Designing a minibinder against the mannitol repressor protein

The target is the mannitol repressor protein from Gammaproteobacteria.

Target sequence: MLLENAVAAELEKLLEFTRYFDYKHANDREIVIVGCAYIESLVKEIIKATFIPDEKEAHKLLNESAGALSSLVPRARLLYLLGVIPEVVYKDIQTVGRIRNEFAHKVNASFTDNTIVQLCGNLQWHIQSMFMQPPPGVGARNLYQVGVNQLVTYLVALPNLQRSKREKTN

Starting binder sequence: MKEKARAAAKAALEYVKEKYGLEEIDEYLEEIDAAESEEEIKEVVRRFIRELKEENTPRSLKIALDFIGKYLAVLSL

Folding the sequences together gives this model.
Amino acid sequence: MLLENAVAAELEKLLEFTRYFDYKHANDREIVIVGCAYIESLVKEIIKATFIPDEKEAHKLLNESAGALSSLVPRARLLYLLGVIPEVVYKDIQTVGRIRNEFAHKVNASFTDNTIVQLCGNLQWHIQSMFMQPPPGVGARNLYQVGVNQLVTYLVALPNLQRSKREKTN
Amino acid sequence: MKEKARAAAKAALEYVKEKYGLEEIDEYLEEIDAAESEEEIKEVVRRFIRELKEENTPRSLKIALDFIGKYLAVLSL
């Protein structure tokens, strides 16, 4: 695979994400569902790029309901234990999953709920990746959005990196 | 919304300028400072991204990725 073609695909995926992660028009539940879905898609692609390219065996592990890696947090745990993602990214993915679960289990969940506010405040990767703290008074929805934006930006580049490492060891 | 967009564009341009040593970023920073509307700021941002995509090297596309990520993050604050 040509390196510029792989980077171009990463850029197009990020641009697609920006069209669907609409800060002004999406309600709270929509932002959470879309944000988590993109992270799930990227984590799955990183795992596939890390493994031997055997689609049938990967499908059994990742897609089938009895598969050991059929859900987000076990997938992220594996990537952390393999050294593919740092602990802070792994912890943030767990937090994103917990936020999604809050919205899934509560009919009127919003970014004003105390539990959701606390979970958004626990997100840490954006502080390291941006080398700055959010300004005082930034709301939970905005913390979620910046956290997810920085996670997606980081994760989108990893499948190509993992494929490149695999080719070197073979 | 103009000042939020201006802050996001400047932060992202400064980030990639520092990371990649790009002196040409100063011209874009001047255009952002001179912009009189949110739409003018967005046009400068779109042009910057478009030129990086048209250059179409691994480096130019990586700069675009880093820029978009930072721009979106600051715009979210």

All structures and binding effects described here are computed; none is measured.

What happens when the starting binder takes M to Y at position 1, G to N at position 69 and K to N at position 70? Predicted binding is weaker. Originally, the backbone of binder G69 in helix 4 hydrogen-bonds to target Q150, while binder M1 and K70 only graze the target. The new design cannot be placed reliably, so no single change can be blamed. The starting binder remains the current lead.

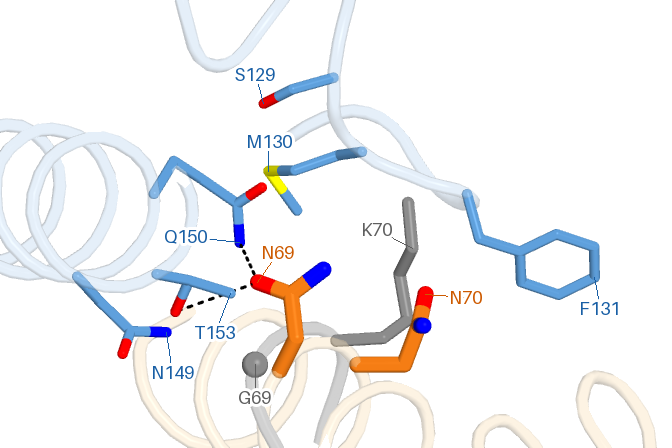
G to N at position 69 and K to N at position 70 near target M130 and Q150, with old side chains gray, new ones orange and target residues blue. Here and below, any dashes link polar atoms that lie close in one sampled model; only those that persist from model to model count as bonds in the text.

How does S to N at position 76 fare alone? Computed binding goes down, and the change is dropped. Binder S76, in helix 4, hydrogen-bonds to target Y23 and N149 and rests against Q145 and V146. There is no dependable model of the replacement, but asparagine may be too large for this spot despite also being polar.

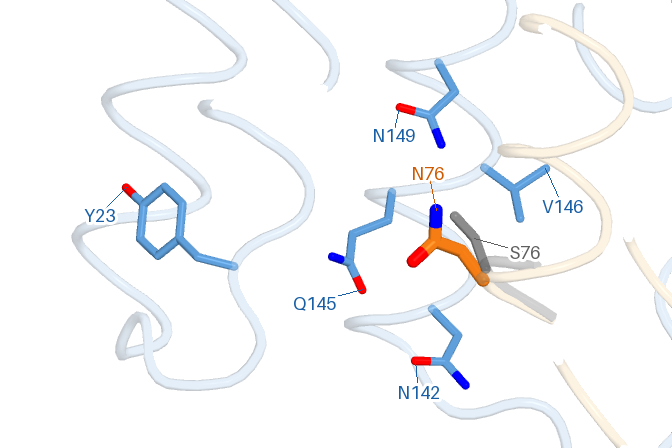
S to N at position 76, with target Y23, Q145, V146 and N149.

What does G to K at position 69 do? Predicted binding is about the same, so the current lead stays. The lysine forms a salt bridge with target E10 and lies against L14 and T153. However, the backbone hydrogen bond to target Q150 disappears, as does some packing elsewhere on L3, Q150 and V146. Gains and losses plausibly cancel.

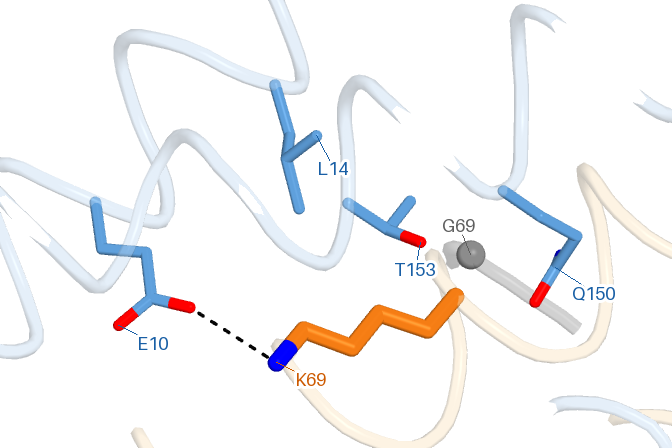
G to K at position 69, with target E10, L14, Q150 and T153.

What follows from K to L at position 42, A to Y at position 73 and L to F at position 77? The design is predicted to bind more tightly and becomes the current lead. In helix 3, binder K42 sits near the like charge of target K24, whereas L42 packs against target R19. Binder Y73 keeps alanine's contacts with target M130 and Q150, reaches M132 and V146, and hydrogen-bonds to the backbone of Q133. At the binder's tip, F77 retains target P134, P135 and V146, leaves M132 and adds V138 and N142. The rings probably cover this largely nonpolar patch better, but the whole binder shifts and the credit cannot be divided.

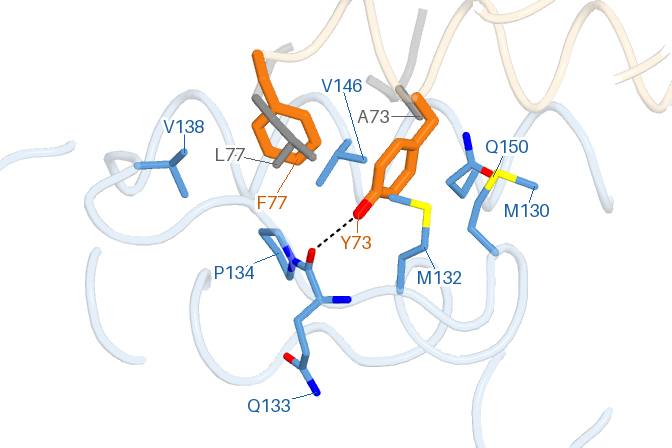
A to Y at position 73 and L to F at position 77, with target M130, M132, P134, V138 and V146.

How does this lead respond to L to R at position 42, N to D at position 56 and S to D at position 76? Computed binding goes down sharply, and the design is set aside. No trustworthy pose emerges, so the old contacts are the only guide. Arginine could repel target R19, aspartate at loop position 56 could repel target E4, and aspartate at 76 would put a charge where serine fits against target V146.

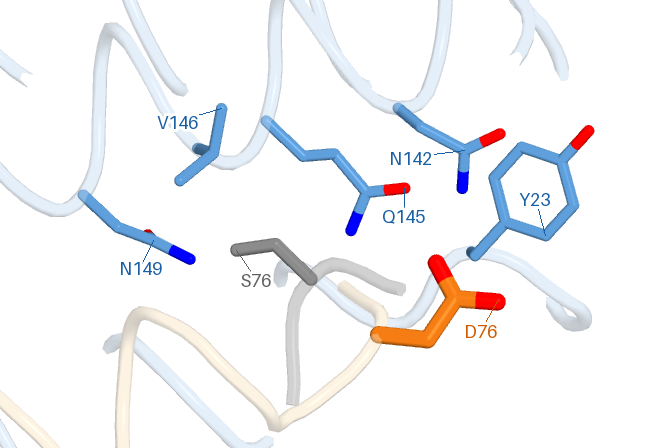
S to D at position 76, laid onto the earlier pose beside target N142, V146 and N149.

What about R to K at position 46, K to I at position 53 and L to M at position 72? Expected affinity is essentially unchanged, and the current lead holds. Helix 3 gives up its salt bridges to target E16 and E12, but also loses a like-charge contact with R19. Binder I53 lies against target A8 and L11, and binder M72 adds target F17 to leucine's contacts. The new packing may offset the lost charge pairs.

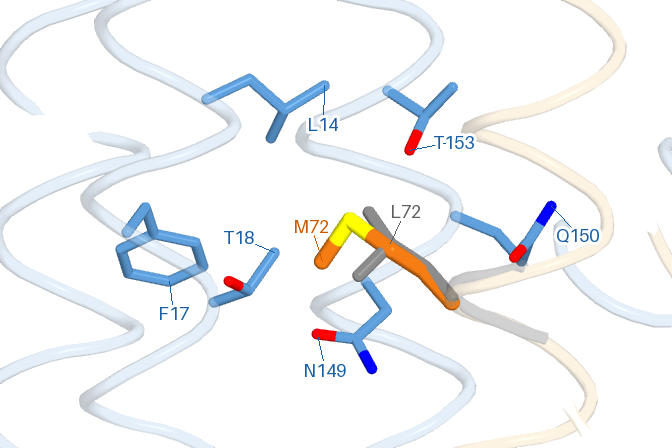
L to M at position 72, with target L14, F17, T18 and N149.

Where do R to Y at position 46, K to R at position 53 and I to S at position 68 take the design? It is predicted to bind far more weakly and is not kept. In the current lead, binder R46 and K53 pair with target E16 and E12, and binder I68 sits against target L11 and L14. The new arrangement is uncertain, though a small polar serine seems a poor partner for those leucines.

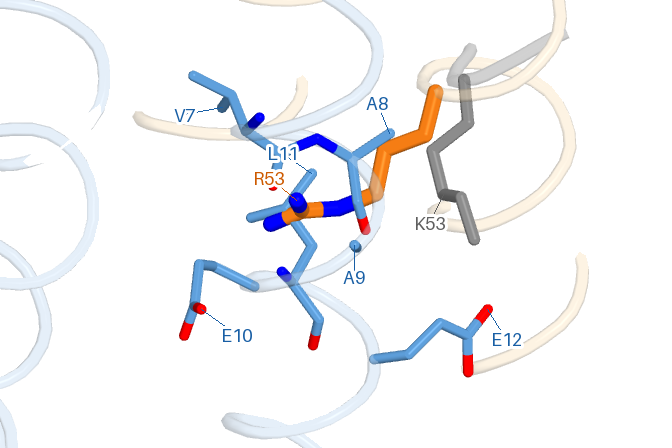
K to R at position 53, laid onto the earlier pose near target A8, L11 and E12.

What is the effect of I to V at position 49, L to Q at position 72 and F to M at position 77? The combination is expected to reduce affinity greatly, so it is discarded. Binder V49 still meets target L15 and adds L11. Binder Q72 hydrogen-bonds to target T18 and T153 but loses leucine's contact with L14, and binder M77 no longer reaches target P134. The new hydrogen bonds may not repay the cost of shedding water and losing nonpolar packing.

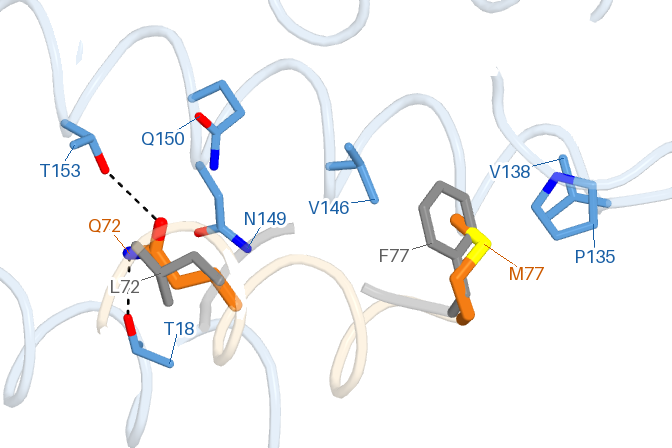
L to Q at position 72 and F to M at position 77, with target T18, P135, V138 and T153.

How do V to M at position 45, R to T at position 46 and L to K at position 61 work out? Predicted binding is weaker, leaving the current lead in place. Binder M45 settles against target L15, and position 61 moves from target E4 to N5 and A8. Binder T46 touches target E12 but lacks arginine's salt bridge to E16, and binder L65 leaves target L11. With other contacts gained, the structure offers no clear explanation.

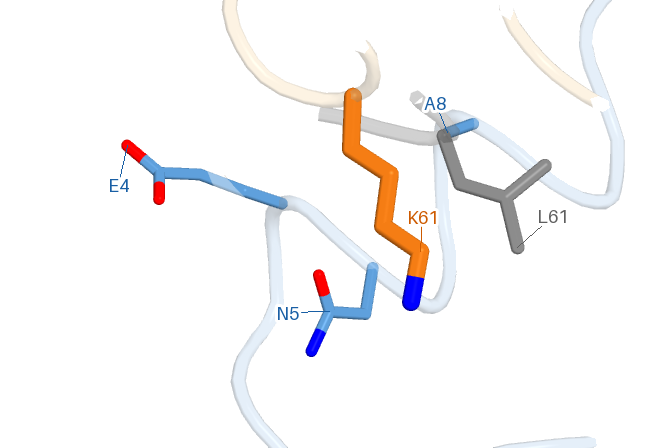
L to K at position 61, with target E4, N5 and A8.

What comes of I to T at position 49, K to R at position 53 and F to L at position 77? Computed binding goes down steeply, and none of the changes is retained. Binder R53 preserves the salt bridge to target E12. Binder T49, however, hardly reaches target L15, and binder L77 keeps target P135 and V138 while losing P134, N142 and V146. Binder Y73 also loses its hydrogen bond. Thinner hydrophobic packing is a likely cause.

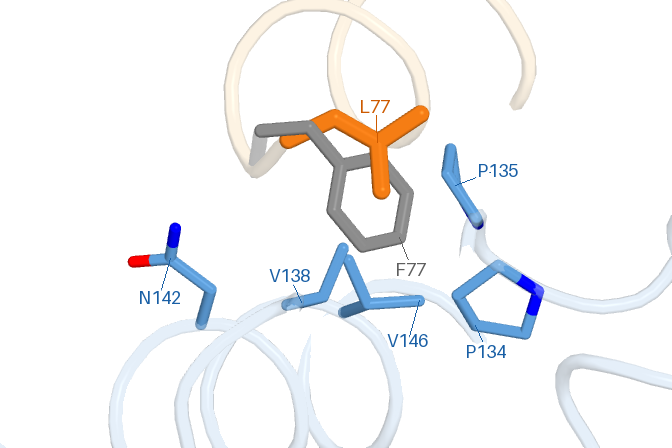
F to L at position 77, with target P134, P135, V138, N142 and V146.

What if the changes are L to R at position 61, G to M at position 69 and Y to D at position 73? Predicted binding is much weaker, and the current lead stands. The complex cannot be modelled with confidence. One suspect is binder D73, which puts a short, charged side chain where a ring covers target M130, M132 and V146, though the other changes may contribute.

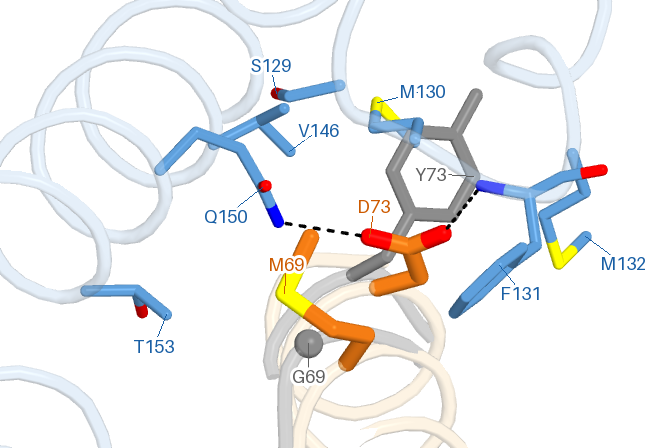
G to M at position 69 and Y to D at position 73, with target M130, M132, V146 and Q150.

How does the binder take I to Q at position 49, N to L at position 56 and S to T at position 76? It is predicted to bind much more weakly, so these changes are dropped. Without a reliable pose, the reasons are tentative. Glutamine brings a polar group to target L15, leucine cannot make asparagine's hydrogen bond to target N5, and threonine's extra methyl group may crowd target Q145 and V146.

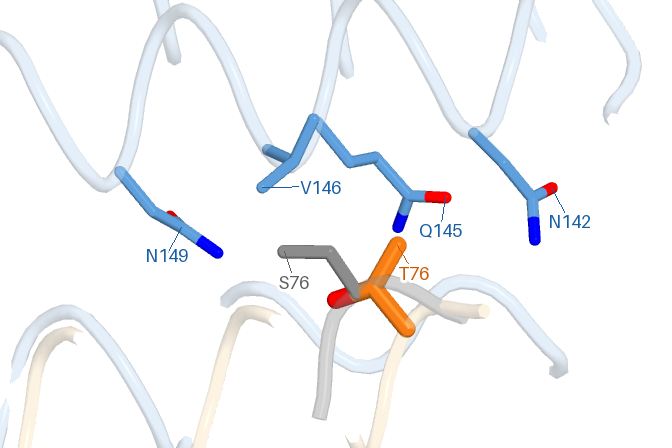
S to T at position 76, with target N142, Q145, V146 and N149.

What results from K to T at position 53, L to I at position 61 and S to H at position 76? Together they are expected to reduce affinity, and they are not adopted. Binder H76 hydrogen-bonds to target D22 and N149 but leaves Q145, while position 61 exchanges target E4 for V7. Binder T53 only brushes the surface, and the salt bridge to target E12 is gone. That loss or histidine's bulk could be responsible.

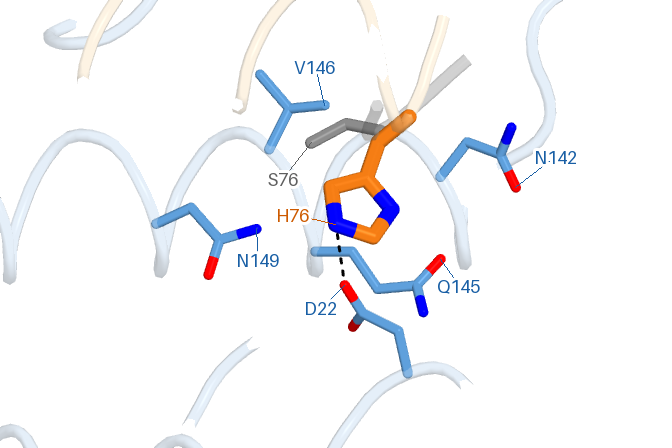
S to H at position 76, with target D22, N142, V146 and N149.

What does G to K at position 69 do in the current lead? Computed binding goes up, and this design takes over as the current lead. Binder K69 keeps the backbone hydrogen bond to target Q150, adds one to the backbone of S129, and lies along S129, M130 and T153. In the starting binder, the same lysine turns toward target E10 and loses Q150. The shifted pose that comes with binder L42, Y73 and F77 probably accounts for the difference, showing how a change's value depends on its surroundings.

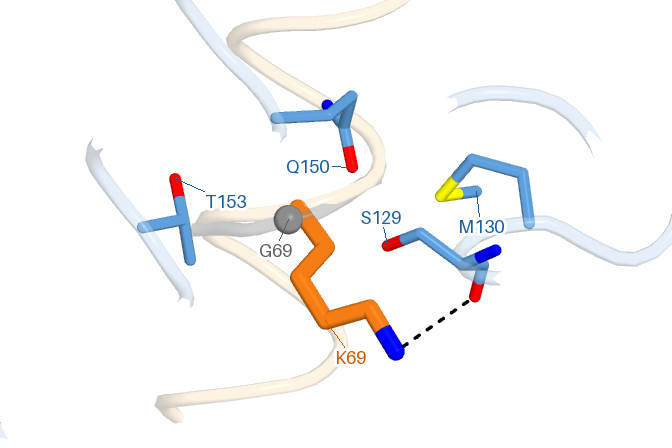
G to K at position 69, with target S129, M130, Q150 and T153.

What happens with A to G at position 12, V to S at position 45 and I to V at position 49? Predicted binding is stronger, and all three changes are carried forward. Binder S45 rests on target L15, which the old valine only grazes, and binder V49 keeps isoleucine's contacts with target L11 and L15. Position 12, in helix 1, makes no lasting target contact, although nearby binder Y15 now meets target M130. These modest differences do not clearly explain the gain.

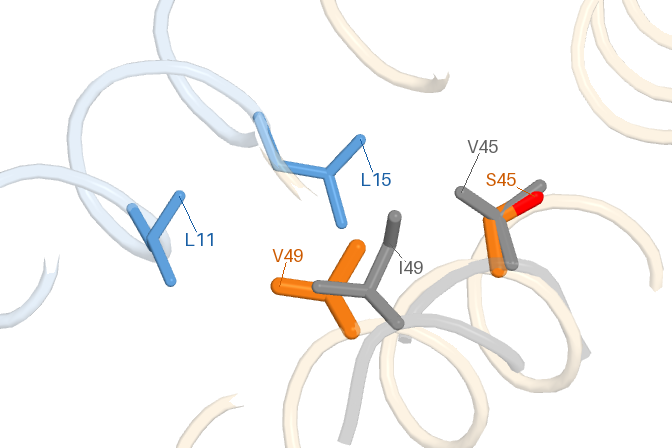
V to S at position 45 and I to V at position 49, with target L11 and L15.

This last design is the best overall and is predicted to bind far more tightly than the start. Its sequence is: MKEKARAAAKAGLEYVKEKYGLEEIDEYLEEIDAAESEEEILEVSRRFVRELKEENTPRSLKIALDFIKKYLYVLSF

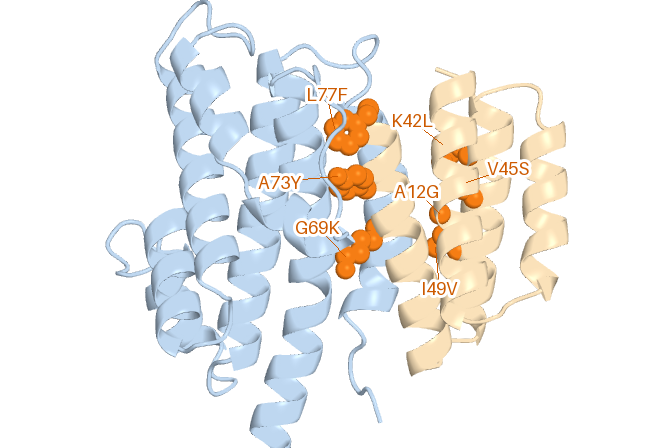
The final complex, with the target pale blue, the binder pale orange and side chains that differ from the start as orange spheres.

What, then, does this target want? The predictions favor an interface carried mainly by binder helix 4 and its tip. Aromatic Y73 and F77, introduced together with L42, cover the target's methionine- and proline-rich loop and V146. In that setting, lysine at binder position 69 helps by reaching target S129 and M130. Position 76 favors a small serine that hydrogen-bonds to target N149, although only the asparagine replacement is tested alone. Nonpolar side chains at binder positions 49, 68 and 72 suit the strip formed by target L11, L14, L15 and T18, while binder R46 and K53 supply salt bridges to target E16 and E12 that appear exchangeable for packing.

The predictions disfavor larger residues at binder position 76, polar or charged ones at 49, 68 and 72, and loss of the rings at 73 and 77. Most of these warnings come from combined changes, so each remains an inference about its position.